Scientist: How does a nanobody hold a surface where oily side chains sit right beside acidic ones? Our target, a ubiquitin-like domain-containing protein from Bacillota, presents that mixture across a helix and neighbouring strands.

Target sequence: MDYIMITLQTADGRQADLKVPAFVPVGDLLDMLEEALQLRKGPQTRLQAEPLGRILQSAKTLGEQGVCHGALLTVIS

Starting nanobody: EVQLVESGGGLVKPGGSLRLSCAASGFTFSDYIMAWFRQAPGKEREFVSAILKSGKPLYADSVKGRFTISRDNAKNSLYLQMNSLRAEDTAVYYCAALQVSTNPSIFAYWGQGTLVTVSS

Predicted complex (target, then binder):
């Protein structure tokens, strides 16, 4: 499967259910989300994954970090 | 009746160059993130490159510095300039239109693919 179903929660309170590519590094994924959802981000922007309870590393993919279908990804600025 | 039609694949020697094209119709091209994926025999499909609506390019590490993605919204066309080709680049290359939005029922449209073979 080339994608993961996740729920994205933005810093401004928006929530969206998304299909996202599982094989793109998180930093590149954030760039795609920035454009697609008009998400404001900077160089310190991260994603926190639940239920994992961890802030994801930008250089790794969702799959490499154990993010599964149904995860909640919260934008941390 | 969304259509994505790839062209420009072929046989090329290592170190050579190819330019892939993708002609799109049936959707509002400028509203989509456009991307290239590839699948080598016996391997999973892998991300190659994407270009955002703003024109910002993204690349897989394996192709950075060798491949250049571009789009022409007026012509509904996506391009991939592939330089310094290696045997490992041998694959079927697919054009994709991606929509990462609040409507997850429509994630991607895919082309039929064009074969790139890099061999001596």
């Amino acid at each position: 499967m080339d994608y993961i179903m996740i729920t994205l929660q933005t810093a401004d309170g928006r929530q969206a259910d998304l299909k996202v590519p599982a094989f793109v590094p998180v930093g590149d994924l954030l760039d795609m989300l920035e454009e697609a959802l008009q998400l404001r981000k900077g160089p310190q922007t991260r994603l926190q994954a639940e239920p994992l309870g961890r802030i994801l590393q930008s250089a790794k993919t969702l799959g490499e970090q154990g993010v599964c279908h149904g995860a909640l990804l919260t934008v941390i600025s | 009746e969304v259509q994505l039609v790839e062209s420009g694949g072929g046989l090329v020697k290592p170190g050579g160059s190819l330019r892939l094209s993708c002609a799109a119709s049936g959707f509002t091209f400028s509203d989509y993130i456009m991307a290239w994926f590839r699948q080598a025999p016996g391997k999973e499909r892998e991300f190659v490159s994407a270009i955002l609506k703003s024109g910002k390019p993204l690349y897989a590490d394996s192709v950075k510095g060798r491949f250049t993605i571009s789009r022409d919204n007026a012509k509904n066309s996506l391009y991939l300039q592939m330089n310094s080709l290696r045997a490992e680049d041998t694959a079927v290359y697919y054009c994709a239109a991606l929509q990462v939005s609040t409507n997850p029922s429509i994630f991607a449209y895919w082309g039929q693919g064009t074969l790139v073979t890099v061999s001596s």

Colleague: It has to cover the oily parts without stranding the charges. Our binding verdicts come from assessing predicted structures, so both are computed rather than measured. Numbering is sequential along each chain, with no antibody scheme.

Initially, Ile33 in CDR1, the first binding loop, rests on target Met32. CDR2 lies along the same helix, CDR3 reaches the strands, and framework Phe37 and Phe47 cover target Phe23.

Scientist: What does the first trial, Leu52Tyr+Leu58Asn, do to the binder?

Colleague: It is predicted to diminish binding. Both CDR2 leucines lie against target Asp31 and Met32, with Leu52 also reaching Glu35 and Leu58 reaching Asp28. The variant has no reliable pose, but more polar side chains may cover the methionine less well.

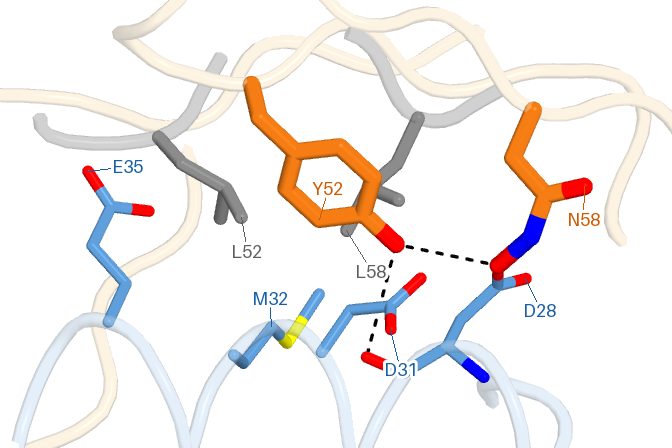
Leu52Tyr+Leu58Asn, with old side chains gray, new ones orange, and target Asp28, Asp31, Met32 and Glu35 blue. Here and below, any dashes link polar atoms that lie close in one sampled model; a bond that most other predictions lack is treated as absent in the text.

Scientist: What about Lys56Arg+Ser101Trp?

Colleague: This pair is also predicted to diminish binding. Lys56 in CDR2 forms a salt bridge with target Asp31, while Ser101 in CDR3 grazes target Asp17 and Leu18. Arginine keeps the charge but changes its shape, and tryptophan adds considerable bulk. Where either settles is uncertain.

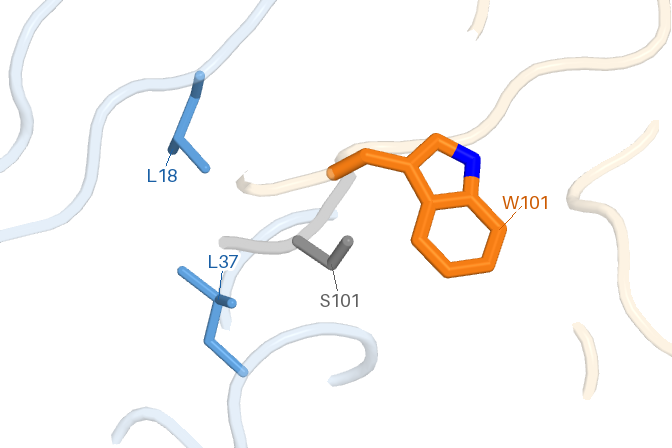
Ser101Trp beside target Leu18 and Leu37.

Scientist: And Ser54Phe+Pro104Tyr?

Colleague: Binding is predicted to diminish, so the starting design stays. In CDR2, Ser54 has a backbone hydrogen bond to target Glu35; in CDR3, Pro104 brushes target Met5, Asp17 and Lys19. Two aromatic rings might distort these loops, though there is no dependable pose to check.

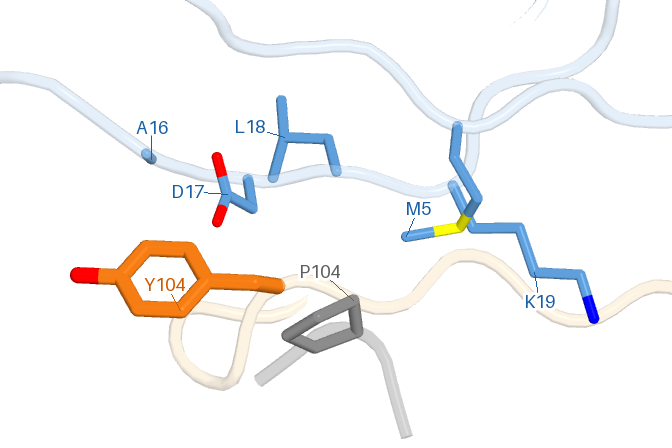
Pro104Tyr with target Met5, Asp17 and Lys19.

Scientist: How does Lys53Glu+Gln99Glu fare?

Colleague: It is predicted to boost binding greatly and becomes the best design so far. In CDR3, Gln99 has no consistent contact, whereas Glu99 makes a backbone hydrogen bond to target Tyr3. Binder Ser101 and Ile106 gain backbone hydrogen bonds to target Lys19, and Lys56 adds a salt bridge to target Glu34.

In CDR2, however, Glu53 loses lysine's packing and backbone hydrogen bond with target Glu35 and puts like charges together. The gains elsewhere presumably outweigh that repulsion.

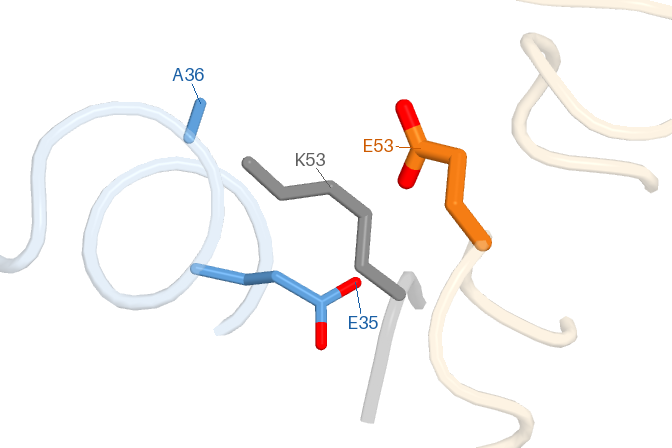
Lys53Glu near target Glu35 and Ala36.

Scientist: With both glutamates carried forward, what does Ile33Thr+Phe107Tyr do?

Colleague: It is predicted to diminish binding sharply. Ile33 covers target Met32, and Phe107 in CDR3 just reaches target Tyr3. Each replacement introduces a hydroxyl, which can be costly to bury without a partner, but the variant cannot be placed confidently.

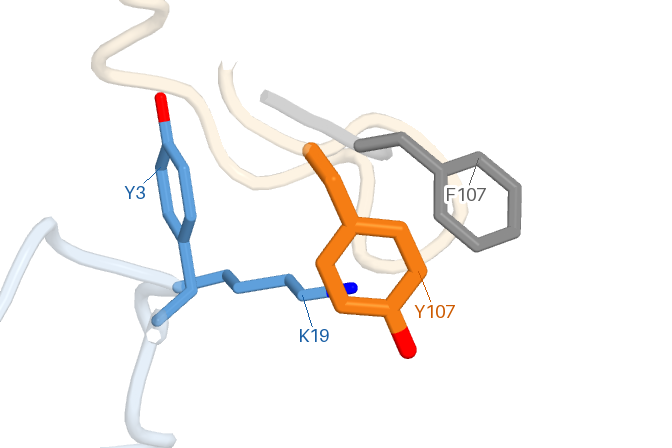
Phe107Tyr beside target Tyr3 and Lys19.

Scientist: What happens with Asn103Gln+Ile106Glu in CDR3?

Colleague: Predicted binding diminishes greatly. Asn103 only skims target Lys19, but Ile106 rests against target Tyr3 and Lys19. The new contacts are unresolved. Although glutamate could in principle pair with lysine, this spot may prefer a nonpolar group against the ring and lysine's carbon chain.

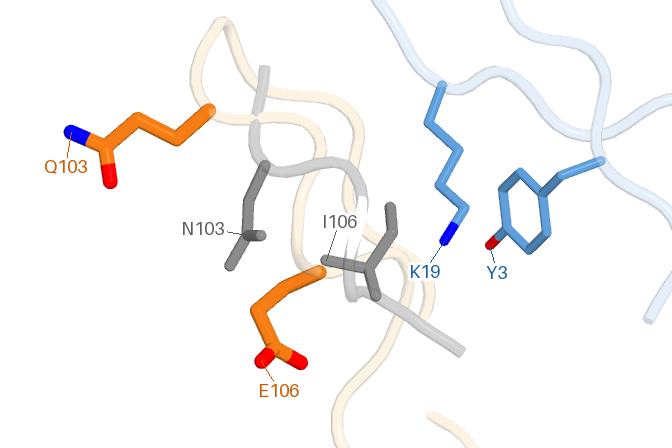
Asn103Gln+Ile106Glu with target Tyr3 and Lys19.

Scientist: And Leu98Ile+Ile106Val, in the same loop?

Colleague: They are predicted to diminish binding substantially. Ile98 keeps leucine's contact with target Phe23, but Val106 loses its hold on target Tyr3 and Lys19. The pose shifts: binder Phe47 moves from target Pro25 and Asp28 to Phe23, and Ser54 loses its bond to target Glu35. A new salt bridge from framework Arg45 to target Asp2 apparently cannot compensate.

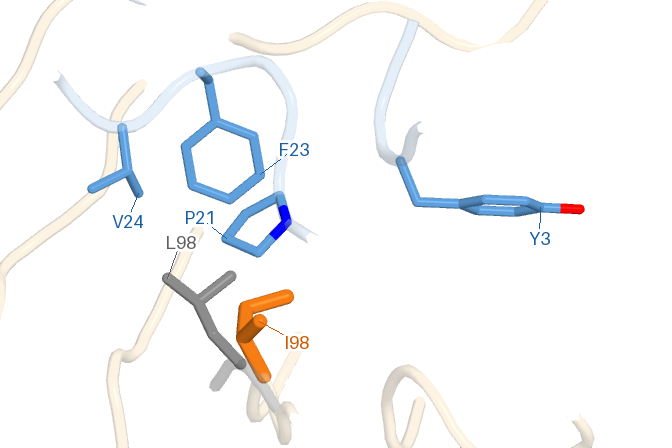
Leu98Ile among target Tyr3, Pro21, Phe23 and Val24.

Scientist: What comes of Leu58Lys+Ser105Asp?

Colleague: The prediction is greatly diminished binding, with no trustworthy pose. Lysine might seem suited to target Asp28 and Asp31, but Leu58 also covers target Met32. Likewise, CDR3's Ser105 lightly touches target Lys19, yet aspartate there does not rescue the pair. Nearby opposite charges do not guarantee a useful salt bridge.

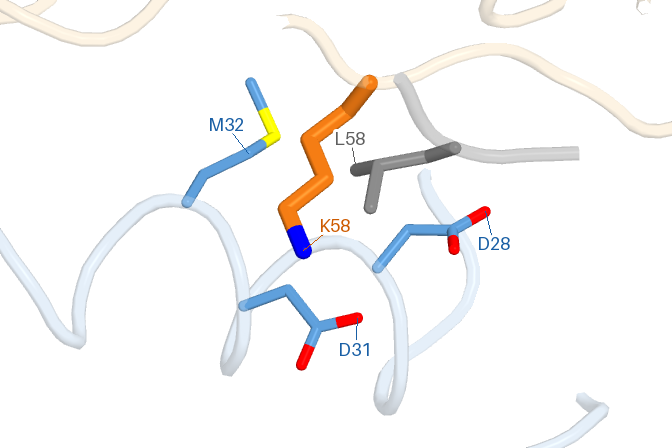
Leu58Lys beside target Asp28, Asp31 and Met32.

Scientist: How about Leu52Trp+Leu58Arg?

Colleague: That is predicted to diminish binding severely. In the best design so far, Leu52 meets target Met32 and Glu35, and Leu58 shares the methionine. Larger side chains may keep CDR2 from seating on the helix, although their arrangement is unclear.

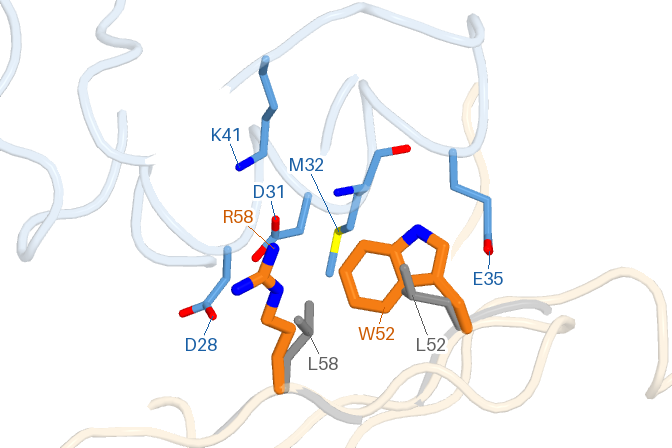
Leu52Trp+Leu58Arg laid onto the earlier design's pose, with target Asp28, Asp31, Met32, Glu35 and Lys41.

Scientist: What does Ile33Val+Ala108Met give?

Colleague: Strongly diminished binding, according to the prediction. Valine shortens the side chain touching target Met32, while methionine lengthens a CDR3 residue nestled against target Asp2 and Tyr3. Without a settled pose, a gap at one site and crowding at the other are only possibilities.

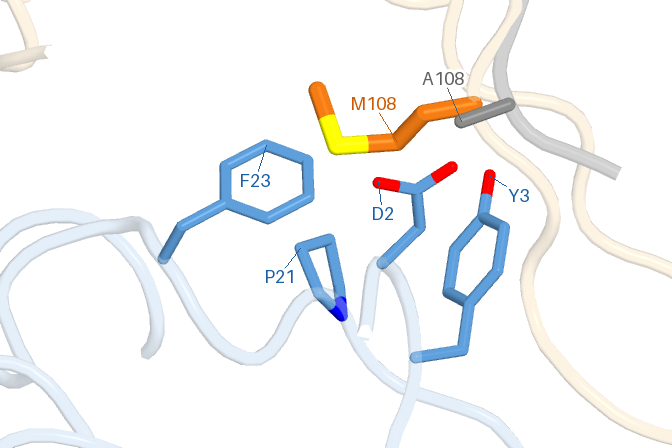
Ala108Met overlaid on the earlier design's pose, near target Asp2, Tyr3, Pro21 and Phe23.

Scientist: And Ile33Leu+Leu58Asp?

Colleague: These replacements are predicted to diminish binding greatly. Both original residues contact target Met32, and neither new one can be located reliably. Leucine changes the branching, while aspartate would bring negative charge toward target Asp28 and Asp31, a plausible source of repulsion.

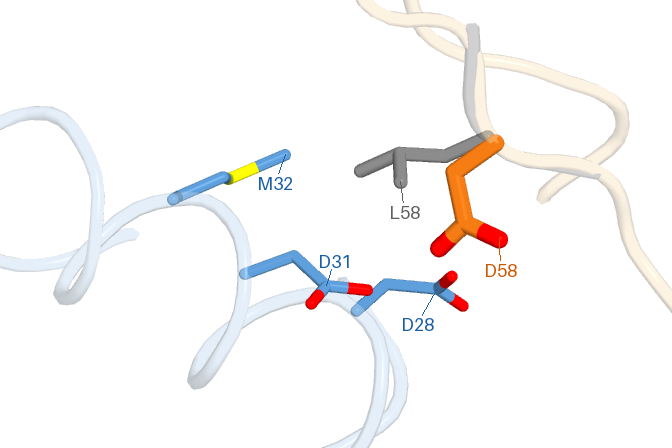
Leu58Asp laid onto the earlier design's pose, with target Asp28, Asp31 and Met32.

Scientist: What is the result for Leu52Phe+Val100Trp?

Colleague: Binding is expected to diminish steeply. Leu52 lies on target Met32 and Glu35, and CDR3's Val100 on target Ala36. The replacements remain hydrophobic yet yield no convincing pose, suggesting that size and shape matter along this helix too.

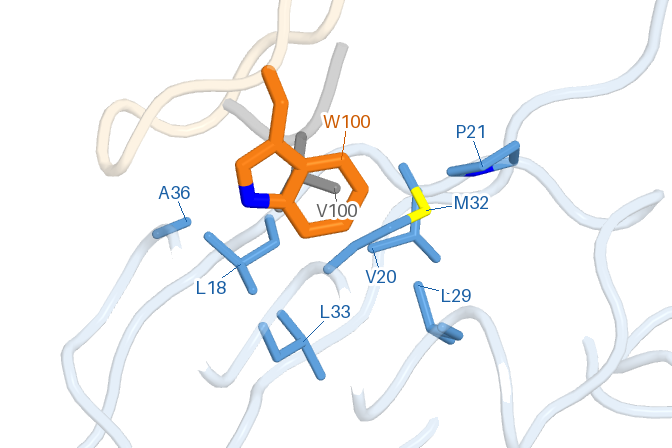
Val100Trp among target Leu18, Val20, Met32, Leu33 and Ala36.

Scientist: How does Leu58Phe+Ser101Gly compare?

Colleague: It is predicted to diminish binding markedly, leaving the new contacts unknown. A flat ring may fit the helix less well than Leu58. Ser101 bonds backbone to backbone with target Lys19; glycine could do that too, but its flexibility might loosen the loop.

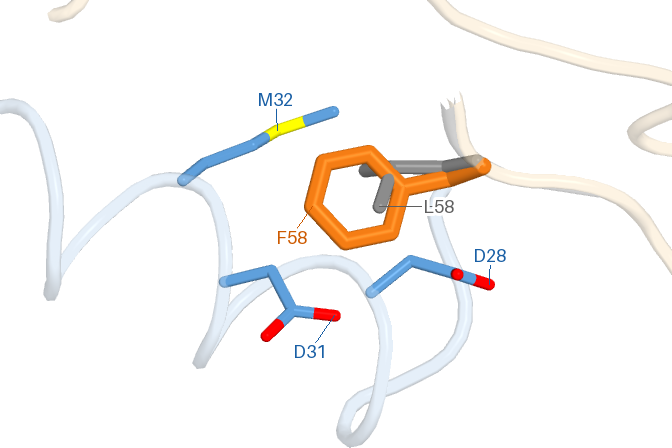
Leu58Phe overlaid on the earlier design's pose, beside target Asp28, Asp31 and Met32.

Scientist: What about Ser101Tyr+Ala108Val?

Colleague: Here too, predicted binding diminishes greatly. Both enlarge small CDR3 residues, one bonded to target Lys19 and the other against target Asp2 and Tyr3. The bulk might obstruct the loop's close approach, but the modelled complex is too uncertain to say.

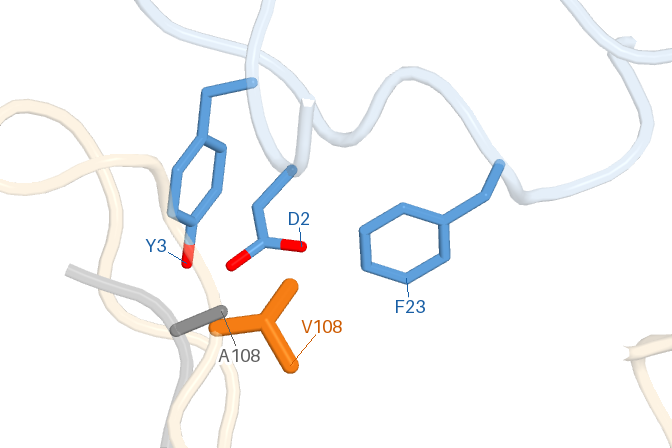
Ala108Val laid onto the earlier design's pose, near target Asp2, Tyr3 and Phe23.

Scientist: And Lys56Arg+Pro104Asp?

Colleague: The pair is predicted to diminish binding sharply. Lys56 now bridges target Asp31 and Glu34, while Pro104 rests on target Met5 and has a backbone hydrogen bond to Lys19. No clear pose emerges; altered salt bridge geometry or the loss of proline's rigid ring could be responsible.

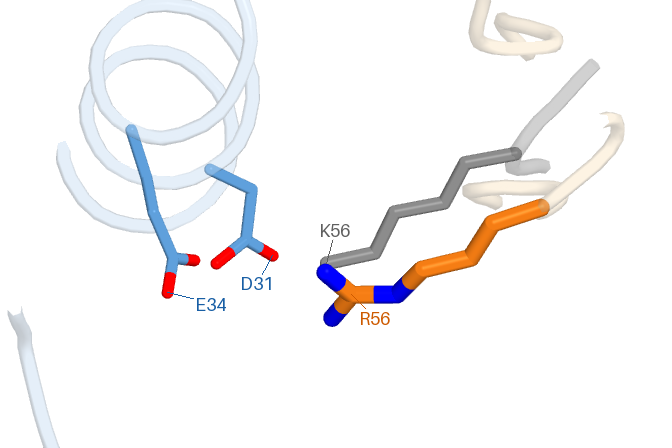
Lys56Arg with target Asp31 and Glu34.

Scientist: What does Ser105Tyr+Ile106Ala do?

Colleague: It is predicted to boost binding, giving a new best design so far. Tyr105, like serine, only grazes target Lys19. Ala106 preserves the packing against target Tyr3 and Lys19 and the backbone hydrogen bond. Framework Phe37, Arg45 and Trp110 gain contact with target Met1, while Val100 leaves target Ala36 and Ala108 eases off target Asp2 and Tyr3.

The binder may be settling differently, but smaller size at 106 is an incomplete explanation, since the valine variant loses its contacts there.

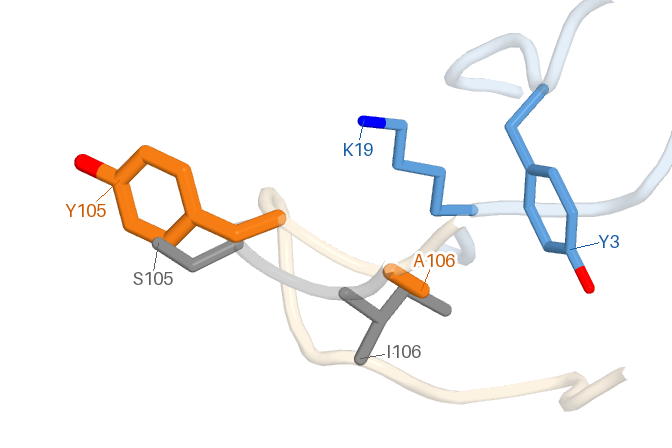
Ser105Tyr+Ile106Ala beside target Tyr3 and Lys19.

Scientist: Building on that, how does Phe107Leu+Ala108Leu fare?

Colleague: Binding is predicted to diminish greatly. Leu107 remains peripheral, while Leu108 presses against target Asp2, Tyr3 and Phe23, where alanine makes only glancing contact. But binder Phe37 and Arg45 lose target Met1, and Lys56 loses target Glu34. Extra local packing seems to come at the wider interface's expense.

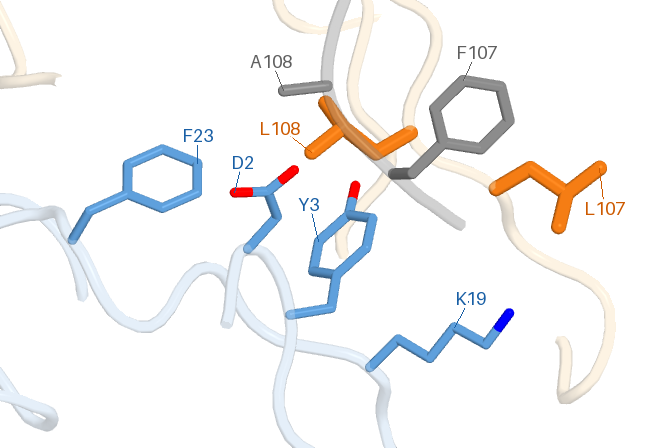
Phe107Leu+Ala108Leu with target Asp2, Tyr3, Lys19 and Phe23.

Scientist: What about Glu53Lys+Phe107Ser?

Colleague: This is predicted to boost binding, and both replacements are kept. Restoring Lys53 removes the like charge beside target Glu35 and recovers the packing and backbone hydrogen bond there. Ser107, like phenylalanine, hardly meets target Tyr3. Binder Leu52 regains target Asp31 and Val100 regains target Ala36, though Lys56 loses its bridge to target Glu34. Relief of repulsion is a plausible cause, but the serine may contribute.

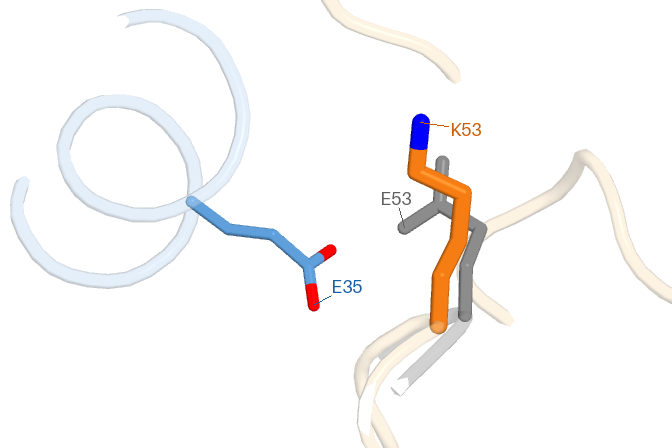
Glu53Lys beside target Glu35.

Scientist: Which design is best overall?

Colleague: That one, which differs from the start by Gln99Glu+Ser105Tyr+Ile106Ala+Phe107Ser. Together these are predicted to boost binding greatly, with a confidently modelled interface.

Final sequence: EVQLVESGGGLVKPGGSLRLSCAASGFTFSDYIMAWFRQAPGKEREFVSAILKSGKPLYADSVKGRFTISRDNAKNSLYLQMNSLRAEDTAVYYCAALEVSTNPYASAYWGQGTLVTVSS

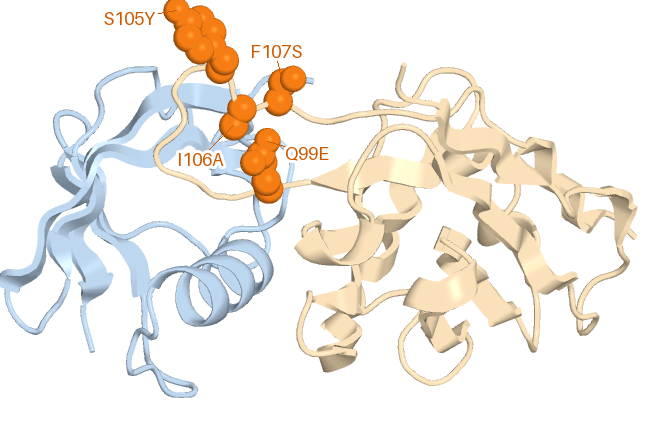
The final complex, with the target pale blue, the binder pale orange, and side chains that differ from the start as orange spheres.

Scientist: So what does this target want from a binder?

Colleague: The replacements all come in pairs, so single-position preferences are inferences. Along the target's helix, the predictions favor medium aliphatic side chains at binder Ile33, Leu52 and Leu58, with Lys53, Ser54 and Lys56 meeting the acids.

At the strands, they favor CDR3 backbone hydrogen bonds: Glu99 to target Tyr3, and Ser101, Pro104 and Ala106 to target Lys19. Binder Leu98 and Val100 add hydrophobic contact, and framework Phe37 and Trp110 cover target Met1 and Phe23. Binder Tyr105 and Ser107 touch too lightly for contacts to explain their value.

The predictions argue against aromatic rings at binder position 52, charged, polar or aromatic groups at 58, arginine at 56, and added bulk at 100, 101 or 108. They favor a snug aliphatic cover over target Met32, edged with lysines, and compact CDR3 side chains wherever the backbone must come close.